User: I'd like to work through changes to a nanobody aimed at an Hpt domain-containing protein from Paracoccus sphaerophysae. Residues are numbered sequentially along each chain.
Target sequence: MIDWERVTSLRDEVGEDEFRPLVEMFLDEIEAGLMALGSANPVVTWDSLNLLKGCSLNLGLTAFFRICDTWEKLMASGKADQLEIDLLLASYATSKQLLLRDLDWMTGGQGATGVA
Starting nanobody: QVQLQESGGGLVQAGGSLRLSCAASGHTQSIFSVGWFRQAPGKEREFVGAINRYRGSTSYADSVKDRFTISRDNAKNTVYLEMNNLKPEDTAVYYCAASIVPLRRSLAPFKRGYWGQGTQVTVSS

Backbone model:
């Protein structure tokens, strides 16, 4: 579900102090995009999908990334009416919970959260 | 990894125009910001402008504002720098840089980012 090798690489690249703010920034970007997609008149564009894909790639949200990738392909083939927003929302909710549950294990230099 | 390649540099007369390209390859989906920098002989490298790759927002140095425009073609993984009304002071090696951090007030994320090799722009009077 979570690509922890990618998450670890992100932390190592930006350093401990910048890691948590960056994770929060990516989550905020995803949530803003999902709110727009869940609106009464959602508009799905290449840029909005690829923003979601980029955020999910950097946070290791593999399942969410694959759903966004499938959506992009459906849009490219003219099948935008086959997009299921509830699937995307459910995947994000699960992915966010898993990421945040174990994130303290990844940070703080003192190791695991004590819950796994 | 991400590789960046600048192109489009050359010799141009003052008042002329050039368009530089920054083509990205590799794991480009993780890149959220692209910036242009330049370095004239004997001077420190300076910021020219940058773009948030997905949101499209831009930022420019005061010295090039209103003359330079940054745009992107995400389908080609390419960012452009359109330079108009060029002046001899614009003569420099131009570099593109990319960062996994979305565009912010601070340019520090570009220090840890990916850099191209540069392309020479020479503006003759």
How does the starting design sit?

Expert: All three CDR loops lie against target helices. In CDR1, the binder's Phe32 covers the target's Phe26, Gly54 and Cys55, while the backbone of Ser30 hydrogen-bonds to Asn58. In CDR2, Tyr54 rests on Trp46, Asn50 and Leu51, and Arg55 pairs with Glu29. Framework residues Arg72 and Asn74 reach Asp47. In CDR3, Val101 meets Leu22, Pro102 meets Met25 and Phe26, Arg104 meets Met25, and Arg112 lies on Val14. The structures and binding effects we discuss are all computed predictions, not laboratory findings.

User: The first mutant is F32Y/V101Y/R112P. It alters the Phe32 contact with Phe26, Gly54 and Cys55, the Val101 contact with Leu22, and the Arg112 contact with Val14. Does it cost us anything in predicted binding?

Expert: Yes, a great deal of binding is predicted to be lost, so the starting design remains the running best. The model finds no reliable placement for this mutant, which leaves no new contacts to interpret. With three replacements together, the loss can't be assigned to any one of them.

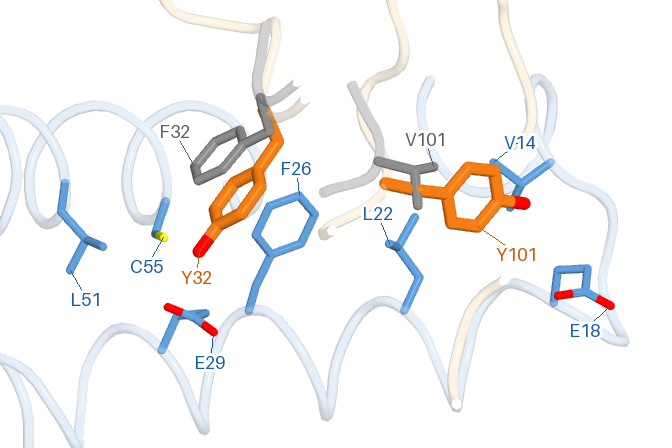
Close-up of F32Y and V101Y, with the old side chains gray, the new ones orange and target residues including Leu22, Phe26 and Cys55 blue. Only one of the repeated predictions is pictured each time, with dashes for its possible hydrogen bonds; the text follows the consensus of the predictions, so the two can differ.

User: Next is Y54D alone, in CDR2. Tyr54 lies on the target's Trp46, Asn50 and Leu51. In the computational model, does Y54D tighten or loosen the complex?

Expert: It loosens the modelled complex, and the running best stays put. Asp54 makes only slight contact with the target's Asp47 and Asn50. The binder's Arg53, Arg104 and Arg112 pick up polar contacts with Asn50, Glu29 and Glu18, but Arg55 loses Glu29 and Asn74 loses both Trp46 and Asp47. A likely reason is that a small, negatively charged side chain gives up the aromatic surface and sits near another negative charge, Asp47.

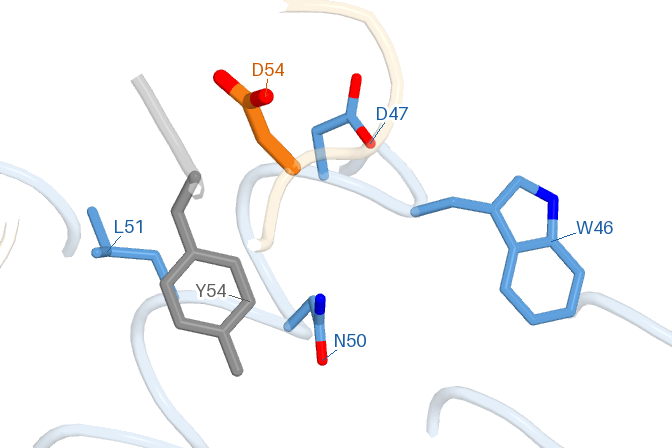
Close-up of Y54D with the target's Trp46, Asp47, Asn50 and Leu51.

User: Now I100R in CDR3. Ile100 has only light contact with the target's Leu10, Glu13, Val14, Phe26 and Asn58. Statement: I100R would impair recognition of the target. True?

Expert: Not true; recognition is predicted to improve, and I100R is carried forward into the running best. Arg100 forms a salt bridge with Glu13, and its side chain hydrogen-bonds to Ser9, Asn58 and the backbone of Arg6. It also lies against Leu10 and Asn58, while its own backbone hydrogen-bonds to Asn58. Arg112 moves from Val14 to Glu13. The gain probably comes from a long, positively charged side chain meeting an acidic and polar patch that isoleucine could not pair with.

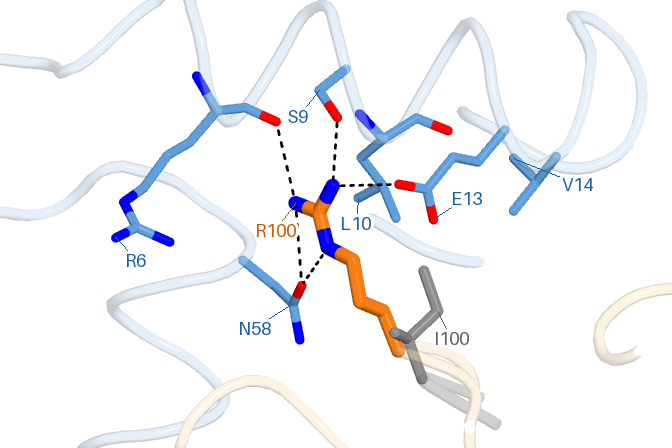
Close-up of I100R with the target's Arg6, Ser9, Leu10, Glu13, Val14 and Asn58.

User: On that background, take Q29E/Y54L/R55W. Gln29, in CDR1, lies on the target's Phe65; in CDR2, Tyr54 covers Asn50 and Leu51, and Arg55 just grazes Glu29. Choose one label: beneficial, detrimental or neutral.

Expert: Beneficial, by prediction, and all three replacements join the running best. Glu29 now lies against Lys53, Leu54 against Met25, Glu29 of the target and Leu51, and Trp55 against Met25. The binder's Arg53 gains hydrogen bonds to the side chain and backbone of Asn50 and packs on Leu51. Ser30 loses its bond to Asn58, and Pro102 its contact with Phe26. Opposite charges at Lys53 and more greasy contact around Met25 may both help, but this mutant cannot divide the credit.

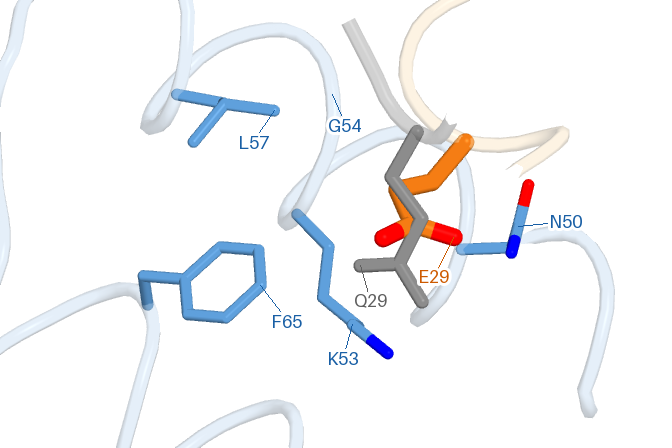
Close-up of Q29E with target residues including Lys53 and Phe65.

User: What about F32V/P102M/P109N? Phe32 now covers the target's Phe26, Leu51, Gly54 and Cys55; in CDR3, Pro102 touches Met25, and Pro109 lightly meets Glu13 and Val14. Could I trouble you to assess whether this makes a better or a worse binder?

Expert: A far worse binder, according to the predictions, so the running best is unchanged. No dependable pose emerges. Valine is smaller than phenylalanine and may fill the Phe26 area poorly, but the other two replacements could be just as responsible.

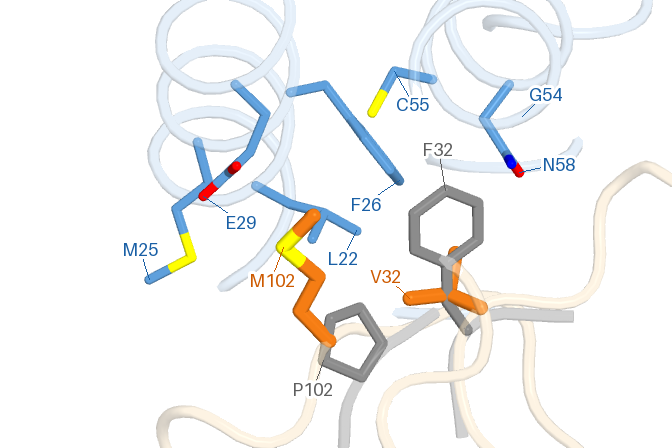
Close-up of F32V and P102M with target residues including Met25, Phe26, Gly54 and Cys55.

User: Consider R53L in CDR2. Arg53 hydrogen-bonds through its side chain to both the side chain and backbone of the target's Asn50, and packs on Leu51. Could R53L weaken the interaction?

Expert: Yes, it likely weakens it severely in the model, and the running best stands. Leu53 keeps no lasting contact with the target. Ser30 regains its backbone bond to Asn58 and Pro102 regains Phe26, but Arg104 loses Leu22 and Arg105 loses its salt bridge with Glu18. Leucine's side chain cannot hydrogen-bond to Asn50, which probably accounts for part of the drop.

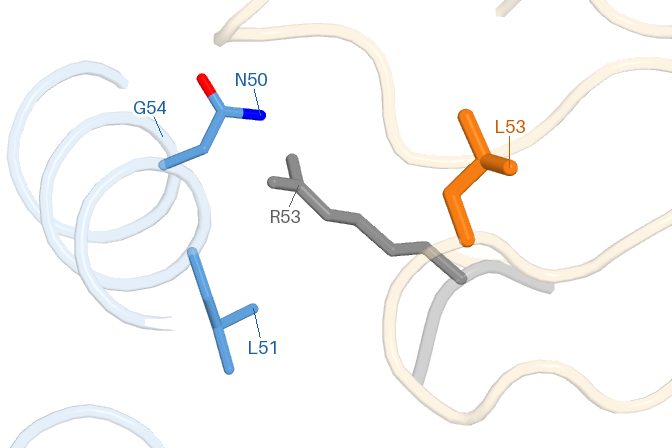
Close-up of R53L with the target's Asn50, Leu51 and Gly54.

User: Let's look at V101Y by itself. Val101, in CDR3, sits on the target's Val14 and Leu22. Does the replacement cost us predicted binding?

Expert: Yes, heavily; the running best keeps Val101. The model can't settle on a pose for the mutant. Tyrosine is much larger and carries a polar hydroxyl, so it may not fit where valine does. This single replacement suggests V101Y could also have done much of the damage in the first triple mutant, though F32Y and R112P remain unjudged.

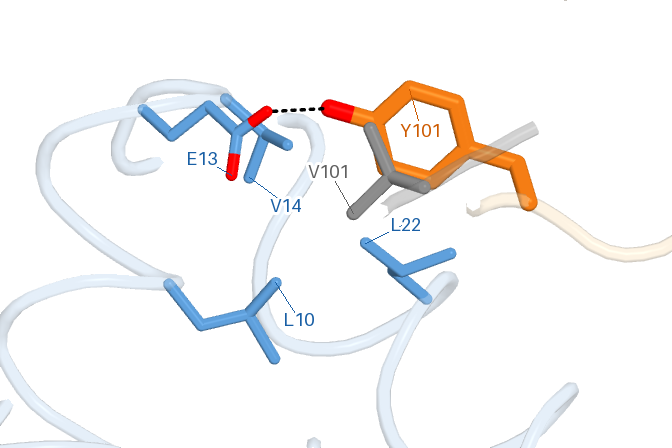
Close-up of V101Y with the target's Leu10, Glu13, Val14 and Leu22.

User: L54I is a subtle one. Leu54, in CDR2, touches the target's Met25, Glu29 and Leu51. Does the modelled complex tighten or loosen?

Expert: It loosens markedly in the model, leaving the running best as it was. Ile54 has only faint contact with Asn50 and Leu51, and Met25 and Glu29 are no longer reached. Ser30 gains contact with Leu57 and a backbone bond to Asn58, without rescuing the prediction. Leucine and isoleucine are equally greasy, so the difference in branching shape is the likelier cause.

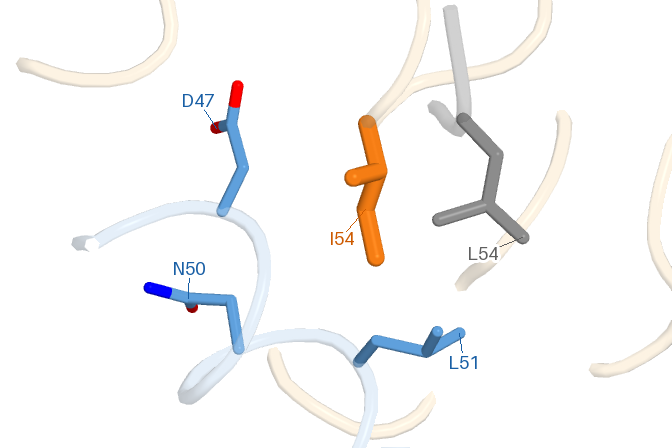
Close-up of L54I, the old binder laid onto the new pose, with the target's Asp47, Asn50 and Leu51.

User: Next, R53N/R104S/P109I. Arg53 holds Asn50 and Leu51 of the target, Arg104 pairs with Glu18 and packs on Leu22, and Pro109 lightly meets Glu13 and Val14. Statement: this mutant would impair recognition. True?

Expert: True; recognition is predicted to be badly impaired, and the running best holds. The pose is not trustworthy enough to read new contacts. Two long, positively charged side chains become short, neutral ones, which may matter, but the three effects can't be separated.

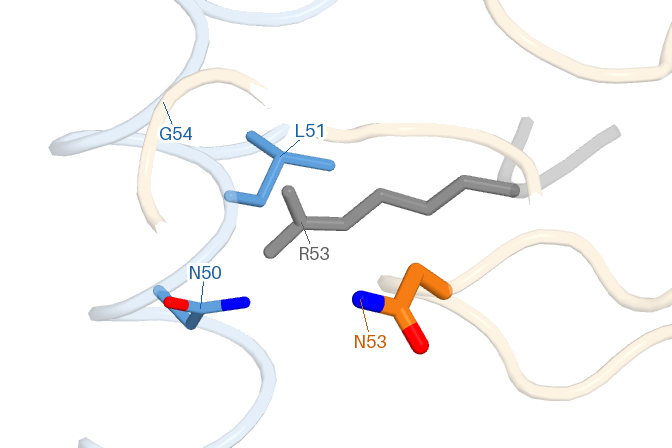
Close-up of R53N with the target's Asn50, Leu51 and Gly54.

User: Then E29N/R53W/R100I. Glu29 of the binder lies on Lys53; Arg53 holds Asn50 and Leu51; Arg100 pairs with Glu13, bonds to Arg6, Ser9 and Asn58, and packs on Leu10. Beneficial, detrimental or neutral?

Expert: Strongly detrimental, as predicted, so none of it is carried forward. The mutant has no confidently modelled interface. All three replacements remove a charge that had a partner or polar neighbors, a plausible shared problem, but their shares are unknown.

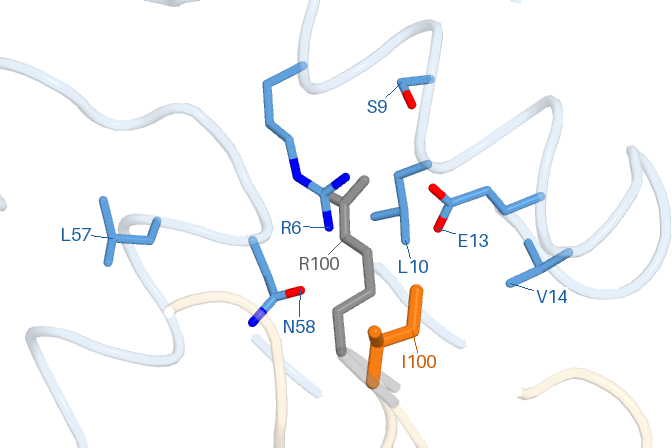
Close-up of R100I with target residues including Arg6, Ser9, Glu13 and Asn58.

User: And R53S/R100V/V101I? Arg53 and Arg100 have the contacts just described, and Val101 sits on Val14 and Leu22. Is this a better or a worse binder?

Expert: Much worse, on the model's reckoning; the running best is retained. Again no firm pose is found. Losing two arginines would remove polar and charged contacts, whereas V101I is a small change whose own effect stays hidden here.

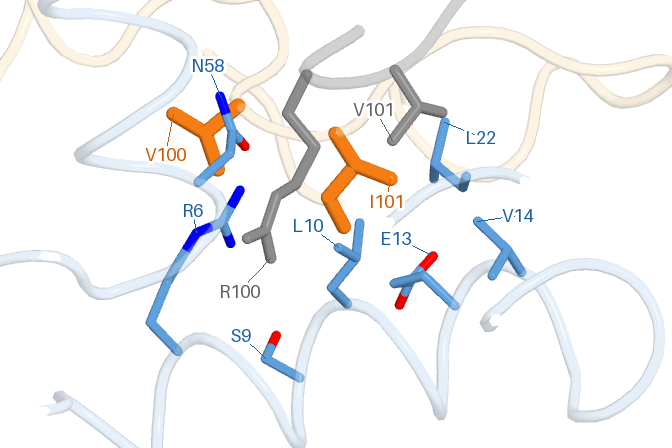
Close-up of R100V and V101I with target residues including Glu13, Val14, Leu22 and Asn58.

User: Try R105F in CDR3, where Arg105 forms a salt bridge with the target's Glu18. Could that weaken the interaction?

Expert: Yes, very probably and by a wide margin, the model suggests, so Arg105 stays in the running best. Phe105 still lies against Glu18 but cannot pair with its charge. Nearby, Arg104 loses both Glu18 and Leu22, and the binder's Glu29 loses Lys53; Arg100 gains a hydrogen bond to the backbone of Asn58. Loss of positive charge beside Glu18 is the simplest explanation.

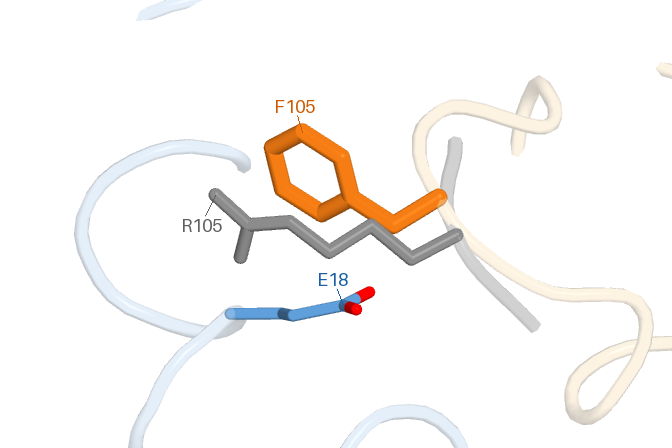
Close-up of R105F with the target's Glu18.

User: How about E29I/L54T/R100K? These replace the Glu29 contact with Lys53, the Leu54 contacts with Met25, Glu29 and Leu51, and the Arg100 network around Glu13 and Asn58. Any cost in binding?

Expert: A large one is predicted, and the running best does not change. No pose can be relied on. R100K preserves the positive charge, so charge at 100 may not be sufficient, but the two accompanying replacements prevent a firm conclusion.

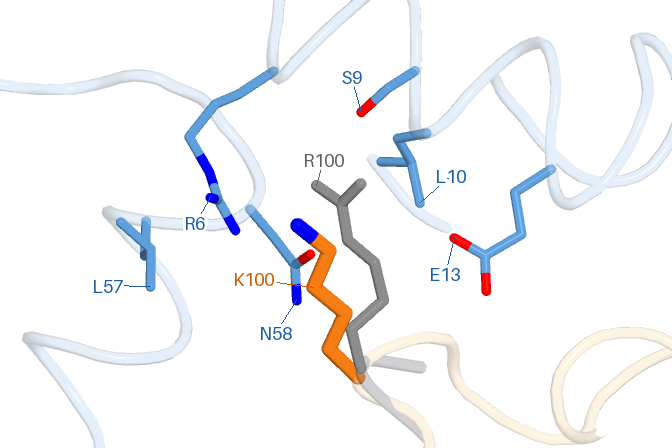
Close-up of R100K, the variant laid onto the earlier design's pose, with target residues including Arg6, Ser9, Glu13 and Asn58.

User: R100I alone would restore the starting residue. Arg100 still has its salt bridge to Glu13 and bonds to Arg6, Ser9 and Asn58, though it also sits near the like charge of Arg6. Does the modelled complex tighten or loosen?

Expert: It loosens drastically in the model, and Arg100 remains in the running best. The mutant's pose is too uncertain to show what Ile100 touches. Isoleucine can neither pair with Glu13 nor make the side-chain hydrogen bonds, which likely outweighs any relief from the nearby Arg6.

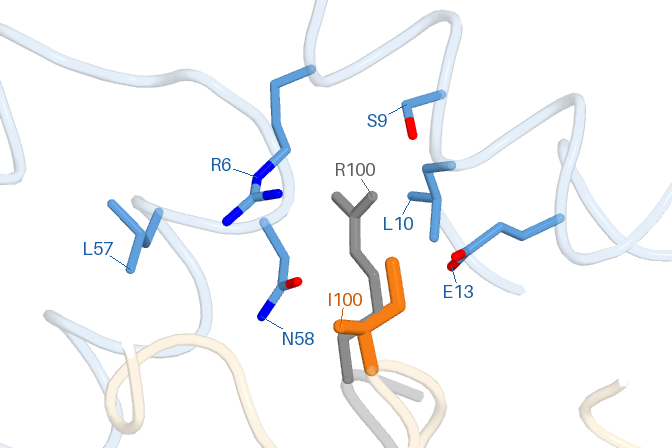
Close-up of R100I with target residues including Arg6, Ser9, Glu13 and Asn58.

User: Now P109S, again alone. Pro109 only brushes the target's Glu13 and Val14. Statement: P109S would impair recognition. True?

Expert: True, recognition is predicted to be impaired, though less drastically than with R100I; the running best keeps proline. Ser109 has no lasting target contact, Arg104 loses Leu22 and Arg105 loses Glu18. Proline is more rigid than serine, so it may help hold the loop, but the contacts alone don't establish that.

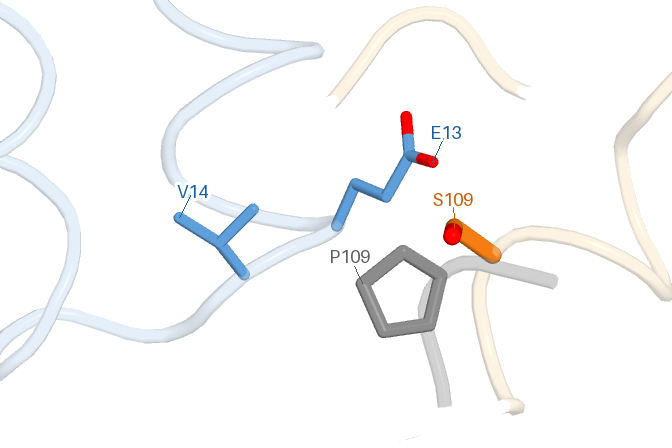
Close-up of P109S with the target's Glu13 and Val14.

User: For E29V, the binder's Glu29 in CDR1 lies against the target's Lys53. Which label: beneficial, detrimental or neutral?

Expert: Detrimental, and strongly so in the predictions, so the running best keeps Glu29. The model offers no secure pose. Valine is shorter and uncharged, so it cannot complement Lys53 as glutamate can.

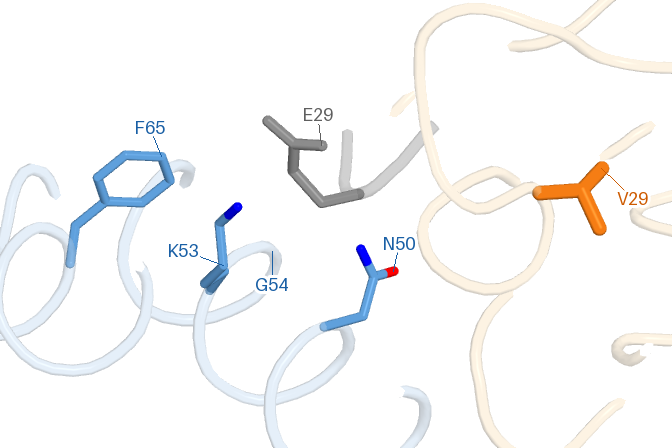
Close-up of E29V, the variant laid onto the earlier design's pose, with the target's Asn50, Lys53, Gly54 and Phe65.

User: Finally, R104K in CDR3. Arg104 pairs with the target's Glu18 and packs on Leu22. Does lysine make a better or a worse binder?

Expert: A far worse one, by prediction, and the running best is unaltered. Lys104 only skims Glu18 and loses Leu22, although Pro102 gains Phe26. Since the positive charge is retained, arginine's larger, differently shaped head group probably matters here.

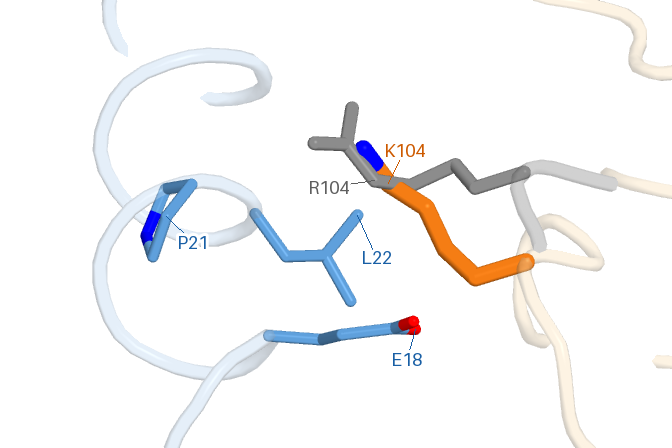
Close-up of R104K with the target's Glu18, Pro21 and Leu22.

User: So which design comes out on top, and what does this target want from a binder?

Expert: The best is the mutant carrying Q29E/Y54L/R55W/I100R, predicted to be far better than the start.
Final nanobody: QVQLQESGGGLVQAGGSLRLSCAASGHTESIFSVGWFRQAPGKEREFVGAINRLWGSTSYADSVKDRFTISRDNAKNTVYLEMNNLKPEDTAVYYCAASRVPLRRSLAPFKRGYWGQGTQVTVSS

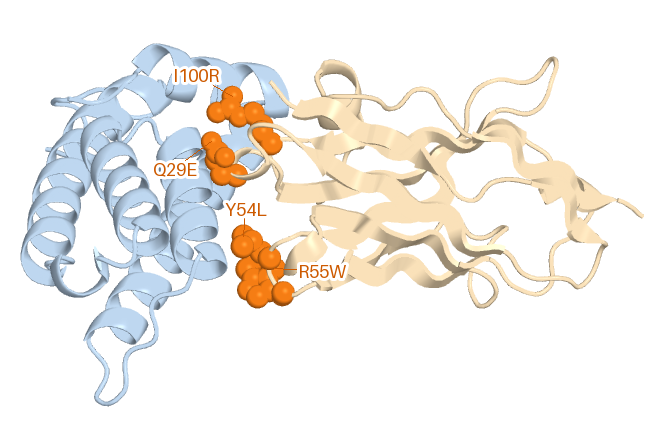
The whole final complex, target pale blue and binder pale orange, with side chains that differ from the start shown as orange spheres.

The predictions favor matching charge to charge around a greasy center. At 100, arginine suits Glu13 and its polar neighbors; isoleucine alone is far worse in the final background. Arginines at 104 and 105 serve Glu18, and lysine is a poor substitute at 104. Arg53 is favored for Asn50 and Leu51, with leucine a poor replacement. At 29, glutamate suits Lys53, and valine does not.

In the greasy center, leucine at 54 fits Met25 and Leu51 better than isoleucine, while aspartate did poorly there in the starting design. Valine at 101 suits Val14 and Leu22; tyrosine is best avoided. Phe32 covers Phe26 and Cys55, but its replacements were tried only in groups, so its importance is likely rather than shown. Trp55 arrived in a group too, so its own contribution is unknown. Proline at 109 is preferred to serine despite touching little, a reminder that contacts don't explain everything.